# Antibody Fv design against fumarate hydratase

The target is fumarate hydratase from Enterobacterales.

Target sequence: MTDSQNEDELIKSTYWEACRLTGMVCLSKAGNGEEISREEIKRDLLLLLREQVNKTDEAEPALIFAIEQLMEPPL

Starting Fv, numbered sequentially along each chain: VH: EVQLVQSGAEVKKPGSSVKVSCKASGYDFIYSYIHWVRQAPGQGLEWIGEIFTYFGVANYNQKFKDRATLTVDKSTSTAYMELSSLRSEDTAVYYCARIYSESGGSHGFSIWGQGTLVTVSS VL: DIQMTQSPSSVSASVGDRVTITCKASQGINILVAWYQQKPGKSPKLLIYAANNLASGVPSRFSDSGSGTDFTLTISSLQPEDFATYFCQQVSVDPYTFGGGTKVEIK

Here is the predicted structure of the unmutated complex.
């Protein structure tokens, strides 16, 4: 019971953080007058991931999830 | 222990391609960058590119963009570097490398493969 | 691309000497420099990254300094195992370029 509730809360927090990261990228691009598209948001999230992994040798689950949601499905 | 083990030395003709493998062991391969660096005999080091293992997304040094291809096989924890249209100037030791920090935080390549000598000759 | 200009290309020194090696970046890279040691026939070994962060197992006689464009690696008291070639690398902007190297030789 407690483990199942903890997993649900972790999933929700990861989703919310992914939305926060994606929204932050979108608003930053808007403020800079940059192109806003699936590909451009994905590119910026990949740049954030690159910086994070280079700095900490770890990848945040929310960032991985956000990028996954923006990957195009196979044909 | 984290290790990167590379494929053996290769002798190639000009105009052909080479594919060097880099097998990771001893830790989680899935969420890391594998970098590729080369060193011509008696010369300095040259960064070729990098690939993020989970997504298979690569970034290349512009110098190599048209000839180098980085790939990953997640099921075997192996990264690959293919260099096409080989010339004698491509004779070098090719290394794979990664950033790894026990204490969290690093900007340098702390883990290196043993190197793969690629000789391009007629 | 950011060019890393490393000097000297070689230095002759004795055990116990203080050795300094410099790198100059063609544009500002903050503190985003790494230093490597390489012995003949071996892979490079990371010594220092990001302003005096010693890699695991690296002796305290190794230090670096600098910010922006000018960086220095110092070996305070050279030991027999320190005779090698040293490289700097900028890790700020790809391509992650290396200096030309400095060979530290026994006098």
């Amino acid at each position: 019971m407690t483990d199942s509730q903890n997993e649900d809360e972790l999933i929700k927090s990861t989703y919310w953080e992914a939305c926060r990261l994606t929204g932050m990228v979108c608003l930053s691009k808007a403020g800079n007058g940059e192109e806003i598209s699936r590909e451009e948001i994905k590119r910026d999230l990949l740049l954030l991931l690159r910086e994070q992994v280079n700095k900490t040798d770890e990848a945040e689950p929310a960032l991985i999830f956000a990028i996954e949601q923006l990957m195009e499905p196979p044909l | 222990e984290v290790q990167l083990v590379q494929s053996g030395a290769e002798v190639k003709k000009p105009g052909s391609s080479v594919k060097v493998s880099c097998k990771a062991s001893g830790y989680d391969f899935i969420y890391s960058y594998i970098h590729w660096v080369r060193q011509a005999p008696g010369q300095g080091l040259e960064w070729i590119g990098e690939i993020f293992t989970y997504f298979g997304v690569a970034n290349y040094n512009q110098k190599f963009k048209d000839r180098a291809t980085l790939t990953v096989d997640k099921s075997t924890s192996t990264a690959y570097m293919e260099l096409s249209s080989l010339r004698s100037e491509d004779t070098a030791v090719y290394y794979c490398a990664r950033i790894y920090s026990e204490s969290g935080g690093s900007h340098g390549f702390s883990i290196w493969g043993q190197g793969t000598l690629v000789t391009v000759s007629s | 691309d950011i060019q890393m200009t490393q000097s000297p290309s070689s230095v002759s020194a004795s055990v116990g000497d203080r050795v300094t090696i410099t790198c100059k970046a063609s544009q500002g890279i903050n503190i985003l420099v790494a230093w490597y040691q390489q012995k003949p026939g071996k892979s490079p070994k990371l010594l220092i990254y990001a302003a005096n962060n010693l890699a695991s197992g690296v002796p305290s006689r190794f230090s670096d300094s600098g910010s922006g464009t000018d960086f220095t690696l110092t070996i305070s008291s050279l030991q027999p195992e320190d005779f090698a070639t040293y490289f700097c690398q900028q890790v700020s902007v790809d391509p992650y370029t290396f200096g030309g190297g400095t060979k530290v030789e026994i006098k």

All structures and effects described here come from computation rather than experiment.

1. Heavy Y33F removes the hydroxyl from a CDR-H1 tyrosine that rests against target Arg50 and Val53. The mutant is a poorer predicted binder, and the starting design remains the parent sequence. No reliable pose emerges to explain the loss, though the hydroxyl may help this particular sequence settle on the target.

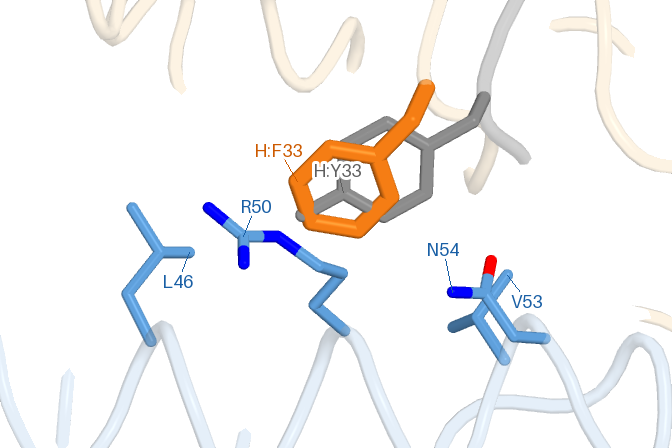
Heavy Y33F, with the old side chain in gray, the new one in orange and target Leu46, Arg50, Val53 and Asn54 in blue. These views use one predicted model apiece and draw its polar contacts as dashes; the discussion ignores those that don't recur across predictions.

2. Heavy Y33F is combined with heavy H107W and light V91L. Heavy Tyr33 contacts target Arg50 and Val53, heavy His107 in CDR-H3 lies against target Lys55, and light Val91 in CDR-L3 has no consistent partner. The set is predicted to destabilize the complex greatly and is dropped. Its binding mode is uncertain, but the two larger side chains may crowd the loops.

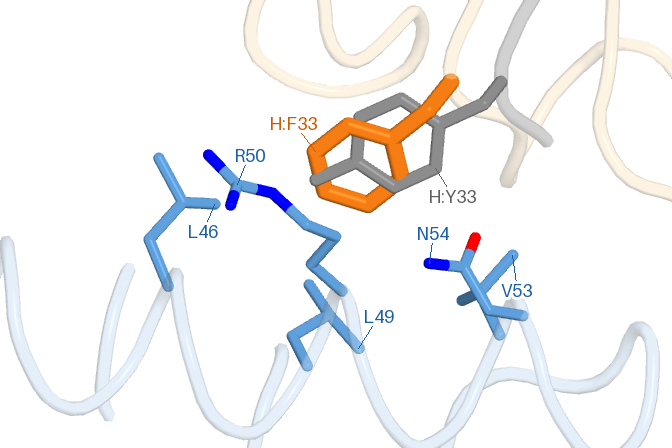
Heavy Y33F beside target Leu46, Leu49, Arg50, Val53 and Asn54.

3. Heavy Y33E, I99H and G104W replace the ring on target Arg50 and Val53, a CDR-H3 isoleucine against target Asn54, and a glycine grazing target Lys55 and Thr56. This mutant is expected to be a much weaker binder and is discarded. It cannot be placed reliably. An acid near target Arg50 may be poor compensation for an aromatic surface, although any of the substitutions could be responsible.

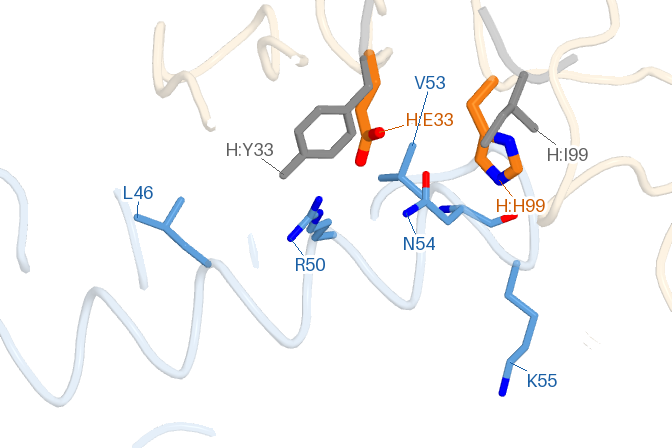
Heavy Y33E and I99H laid onto the parent's pose, with target Leu46, Arg50, Val53, Asn54 and Lys55.

4. Heavy G105I comes with light L32Y and Y96W. Heavy Gly105 shares a backbone hydrogen bond with target Lys55, light Leu32 in CDR-L1 makes no lasting contact, and light Tyr96 in CDR-L3 hydrogen-bonds to target Arg50. The substitutions are predicted to stabilize the complex, and all enter the parent sequence. Heavy Ile105 only brushes target Lys55, but light Tyr32 now leans on that lysine and light Trp96 on target Asn54. Heavy His35 and Glu50 gain hydrogen bonds to the same asparagine, and heavy Phe52 reaches target Val53. Broader aromatic packing may outweigh the lost bonds, though no substitution can be credited alone.

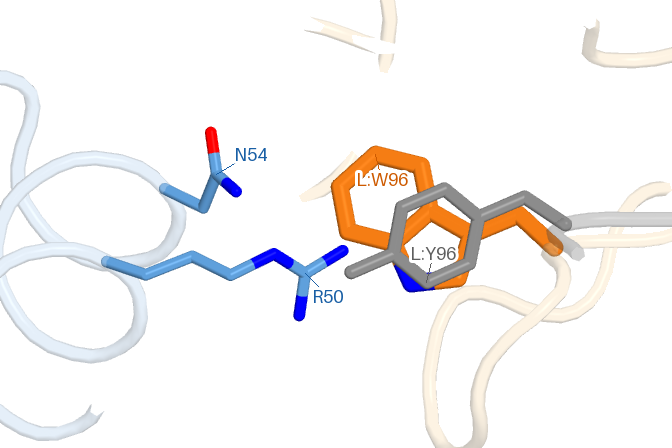
Light Y96W with target Arg50 and Asn54.

5. Heavy Y31H and Y33H alter the CDR-H1 tyrosines, the first on target Ile64 and the second on target Arg50 and Val53, while heavy I105L alters a marginal contact with target Lys55. The result is a far poorer predicted binder and is not kept. No dependable pose is found; the smaller, more polar histidines may cover the target's nonpolar side chains less well.

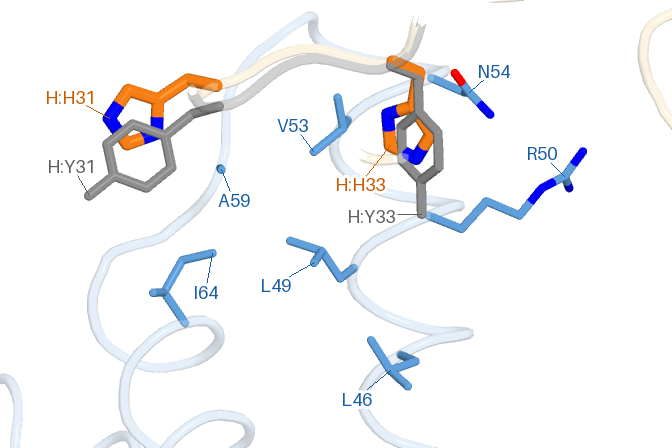
Heavy Y31H and Y33H laid onto the parent's pose, near target residues including Arg50, Val53, Ala59 and Ile64.

6. Heavy R98L, Y100W and I105L all fall in CDR-H3. Heavy Arg98 forms a salt bridge with target Asp57, while heavy Tyr100 and Ile105 skim target Asp57 and Lys55, respectively. Together the changes are predicted to destabilize the complex severely, so the parent sequence stands. The new contacts are unresolved, but removing the positive charge facing the aspartate is a plausible cause.

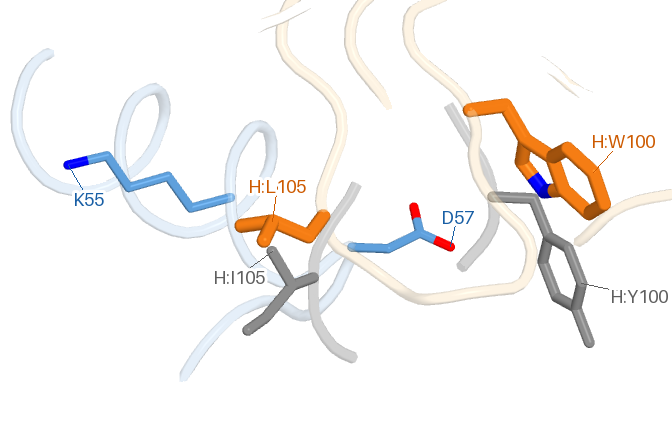
Heavy I105L and Y100W with target Lys55 and Asp57.

7. Heavy Y31H and Y33F are joined by light D94Y. The tyrosines cover target Ile64, Arg50 and Val53, and light Asp94 in CDR-L3 forms a salt bridge with that arginine. A much weaker binder is expected, and the mutant is set aside. It has no well-defined pose. Losing the charge pair may matter, but its cost cannot be separated from the CDR-H1 changes.

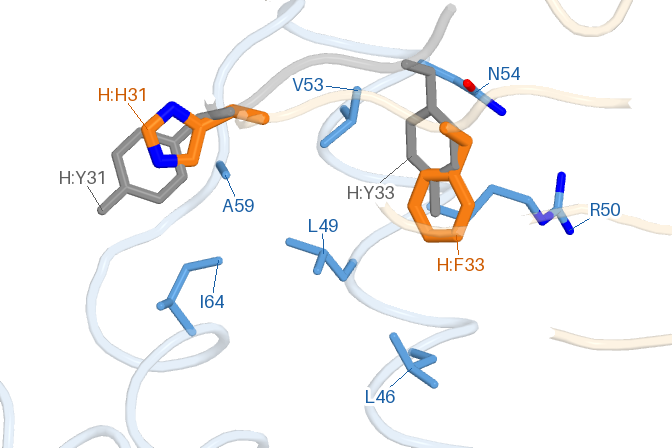
Heavy Y31H and Y33F near target residues including Arg50, Val53, Ala59 and Ile64.

8. Heavy Y31L, heavy S106K and light D94L replace the ring on target Ile64, a CDR-H3 serine sharing a backbone hydrogen bond with target Lys55, and the acid paired with target Arg50. This is a far poorer predicted binder, leaving the parent sequence in place. With no trustworthy pose, one can only infer that removing an acid and adding a lysine suits this basic patch badly.

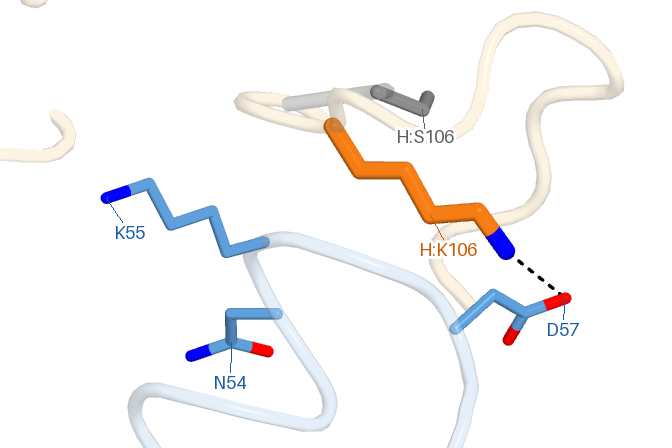
Heavy S106K with target Asn54, Lys55 and Asp57.

9. Heavy Y100E replaces a CDR-H3 tyrosine that just reaches target Asp57. The substitution is predicted to stabilize the complex and is carried forward. Heavy Glu100 sits near that aspartate, a pairing of like charges that does not explain the gain. Elsewhere, heavy Ser101 gains a hydrogen bond to the backbone of target Lys55, and light Trp96 settles against target Arg50. The bonds from heavy His35 and Glu50 to target Asn54 disappear, as does the contact of heavy Phe52 with target Val53. The benefit may come indirectly, through a shift of the loops.

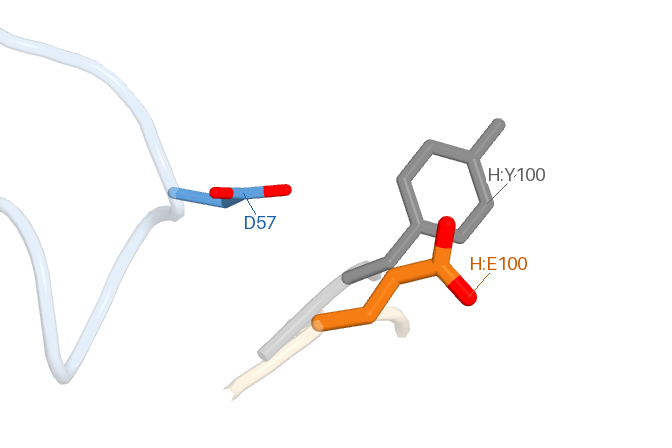
Heavy Y100E with target Asp57.

10. Heavy S106G and H107D accompany light W96Y. Both heavy residues lightly touch target Asn54 and Lys55, the histidine also grazes target Glu51, and light Trp96 lies against target Arg50. The mutant is expected to be a far weaker binder and is rejected. Its placement is unclear; a more flexible CDR-H3, an acid near target Glu51 or a smaller ring on the arginine could each contribute.

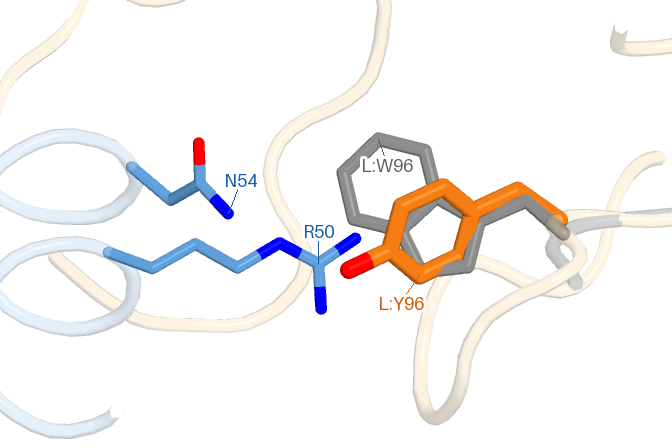
Light W96Y laid onto the parent's pose, with target Arg50 and Asn54.

11. Heavy S101A removes the CDR-H3 hydroxyl that bonds to the backbone of target Lys55. Predicted stability is essentially unchanged, and the parent sequence keeps serine. The alanine nestles against target Lys55 and Asp57, and heavy Glu100 no longer sits close to that aspartate. These changes may offset the lost bond.

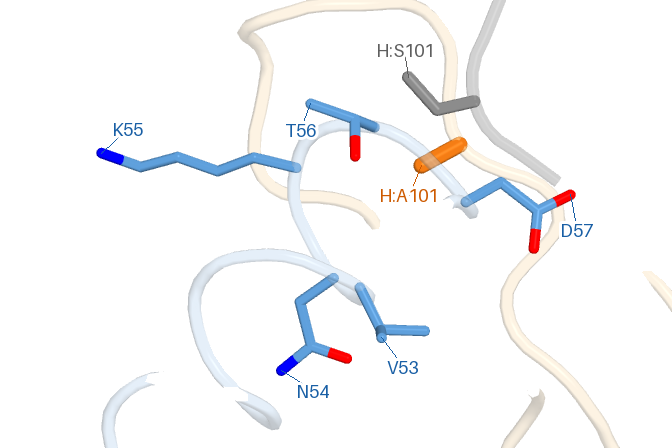
Heavy S101A with target Val53 through Asp57.

12. Heavy E102D shortens a CDR-H3 acid that has no regular contact with the target. The mutant is a comparable predicted binder and is not adopted. Aspartate also finds no partner, which probably explains why side-chain length matters little here.

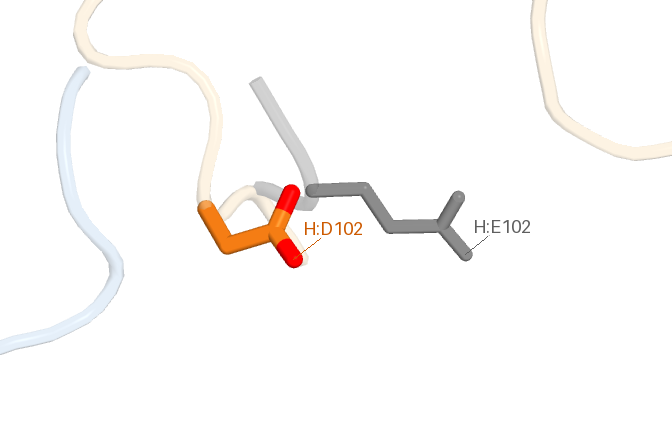
Heavy E102D, with no target residue close enough to draw.

13. Heavy F52Y and F55L in CDR-H2 are combined with heavy G104W. Both phenylalanines contact target Leu49 and Ile64, and heavy Phe55 also covers target Ile67, Glu68 and Met71; the glycine skims target Lys55 and Thr56. The combination is predicted to destabilize the complex greatly and is dropped. Heavy Tyr52 keeps only target Leu49, heavy Leu55 keeps target Ile64, Ile67 and Glu68, and heavy Trp104 hardly reaches target Lys55. Heavy Tyr33 gains contacts with target Leu46 and Leu49, but heavy Tyr54 loses target Glu68 and heavy Glu50 no longer packs against target Arg50. A hydroxyl in the nonpolar patch or tryptophan's bulk in CDR-H3 may be at fault.

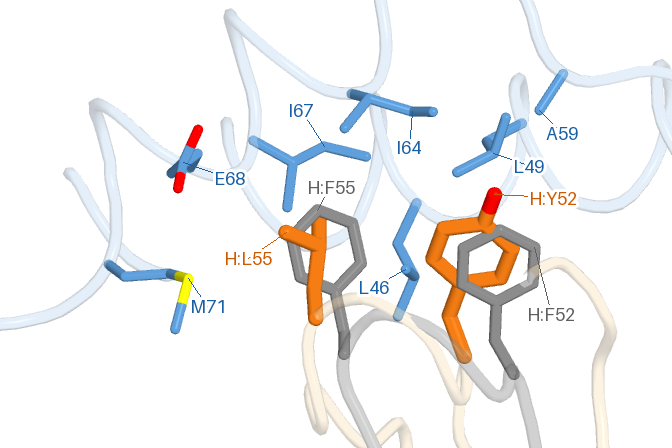
Heavy F52Y and F55L with target residues including Leu49, Ile64, Ile67, Glu68 and Met71.

14. Heavy F55L, V57A and S101A change the ring spanning target Leu49, Ile64, Ile67, Glu68 and Met71, a CDR-H2 valine grazing target Leu46, and the serine bonded to target Lys55. This mutant is expected to be a stronger binder and becomes the parent sequence. Heavy Leu55 retains those contacts except target Leu49, heavy Ala57 fits against target Leu46 and Met71, and heavy Ala101 meets target Asp57. Heavy Tyr33 gains packing with target Leu49 and a hydrogen bond to the backbone of target Leu46. Heavy Tyr54 loses target Glu68, and heavy Arg98 loses its salt bridge. Since heavy S101A alone is neutral, the smaller CDR-H2 side chains may be what helps, by allowing a closer fit to the target helices.

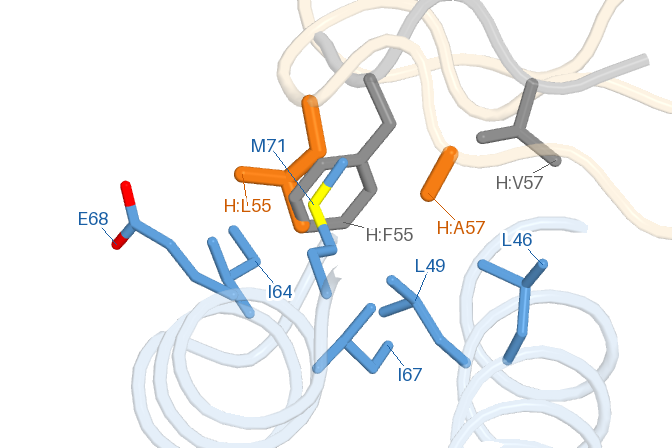
Heavy F55L and V57A with target Leu46, Leu49, Ile64, Ile67, Glu68 and Met71.

15. Heavy Y33F changes a tyrosine that contacts target Leu46, Leu49, Arg50 and Val53 and hydrogen-bonds to the backbone of target Leu46 and Arg50. The mutant is a better predicted binder and is kept. Phenylalanine preserves the packing without the bonds. The same substitution is unfavorable in the starting design, which suggests that the ring's surroundings have become more nonpolar, so that burying a hydroxyl costs more than its bonds return.

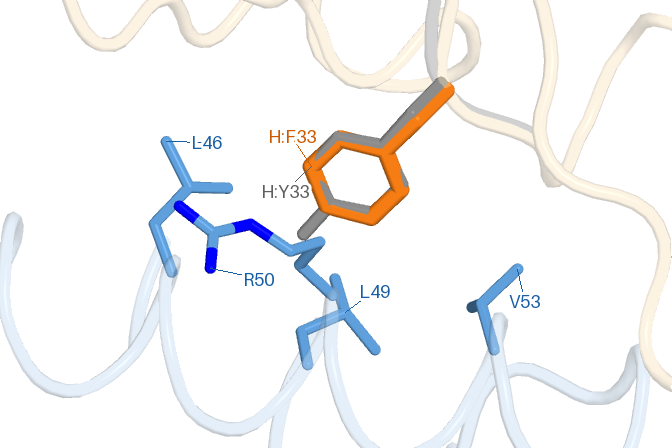
Heavy Y33F with target Leu46, Leu49, Arg50 and Val53.

This last mutant is the best overall, a far better predicted binder than the starting design, with a confidently modelled interface. It carries heavy Y33F, F55L, V57A, Y100E, S101A and G105I, and light L32Y and Y96W.

Final sequence: VH: EVQLVQSGAEVKKPGSSVKVSCKASGYDFIYSFIHWVRQAPGQGLEWIGEIFTYLGAANYNQKFKDRATLTVDKSTSTAYMELSSLRSEDTAVYYCARIEAESGISHGFSIWGQGTLVTVSS VL: DIQMTQSPSSVSASVGDRVTITCKASQGINIYVAWYQQKPGKSPKLLIYAANNLASGVPSRFSDSGSGTDFTLTISSLQPEDFATYFCQQVSVDPWTFGGGTKVEIK

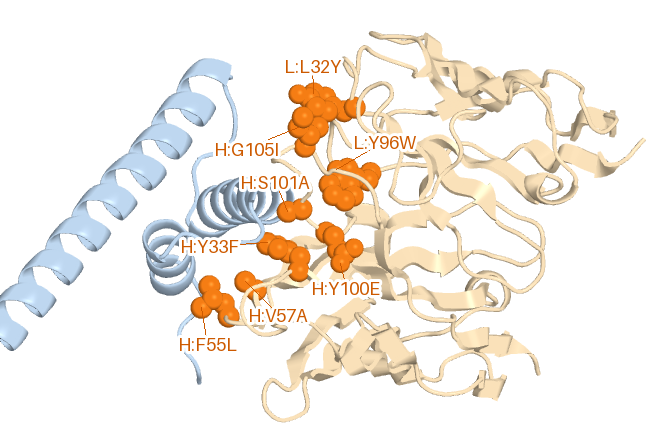
The final complex, with the target in pale blue, the binder in pale orange and side chains that differ from the start as orange spheres.

The predictions favor close nonpolar packing on the target helices. Heavy Phe33 covers target Leu46, Leu49, Arg50 and Val53, while the rings of heavy Tyr31, Phe52 and Tyr54 gather around target Ile64. Smaller aliphatic side chains suit heavy positions 55 and 57, beside target Met71.

They also favor complementary charges. Target Arg50 pairs with heavy Glu50 and light Asp94, with light Trp96 alongside, and target Asp57 again pairs with heavy Arg98 in the final model. Heavy Asn59 hydrogen-bonds to target Arg43, heavy Ile99 covers target Asn54, and the small heavy Ala101 and Gly104 meet target Lys55. Glutamate is preferred to tyrosine at heavy position 100, for unclear reasons.

The changes to avoid are histidine or glutamate in place of the CDR-H1 rings, loss of heavy Arg98 or light Asp94, and tryptophan at heavy position 104, although each is tested only in combination. The choice between tyrosine and phenylalanine at heavy position 33 depends on the rest of the interface and is worth retesting whenever nearby residues change.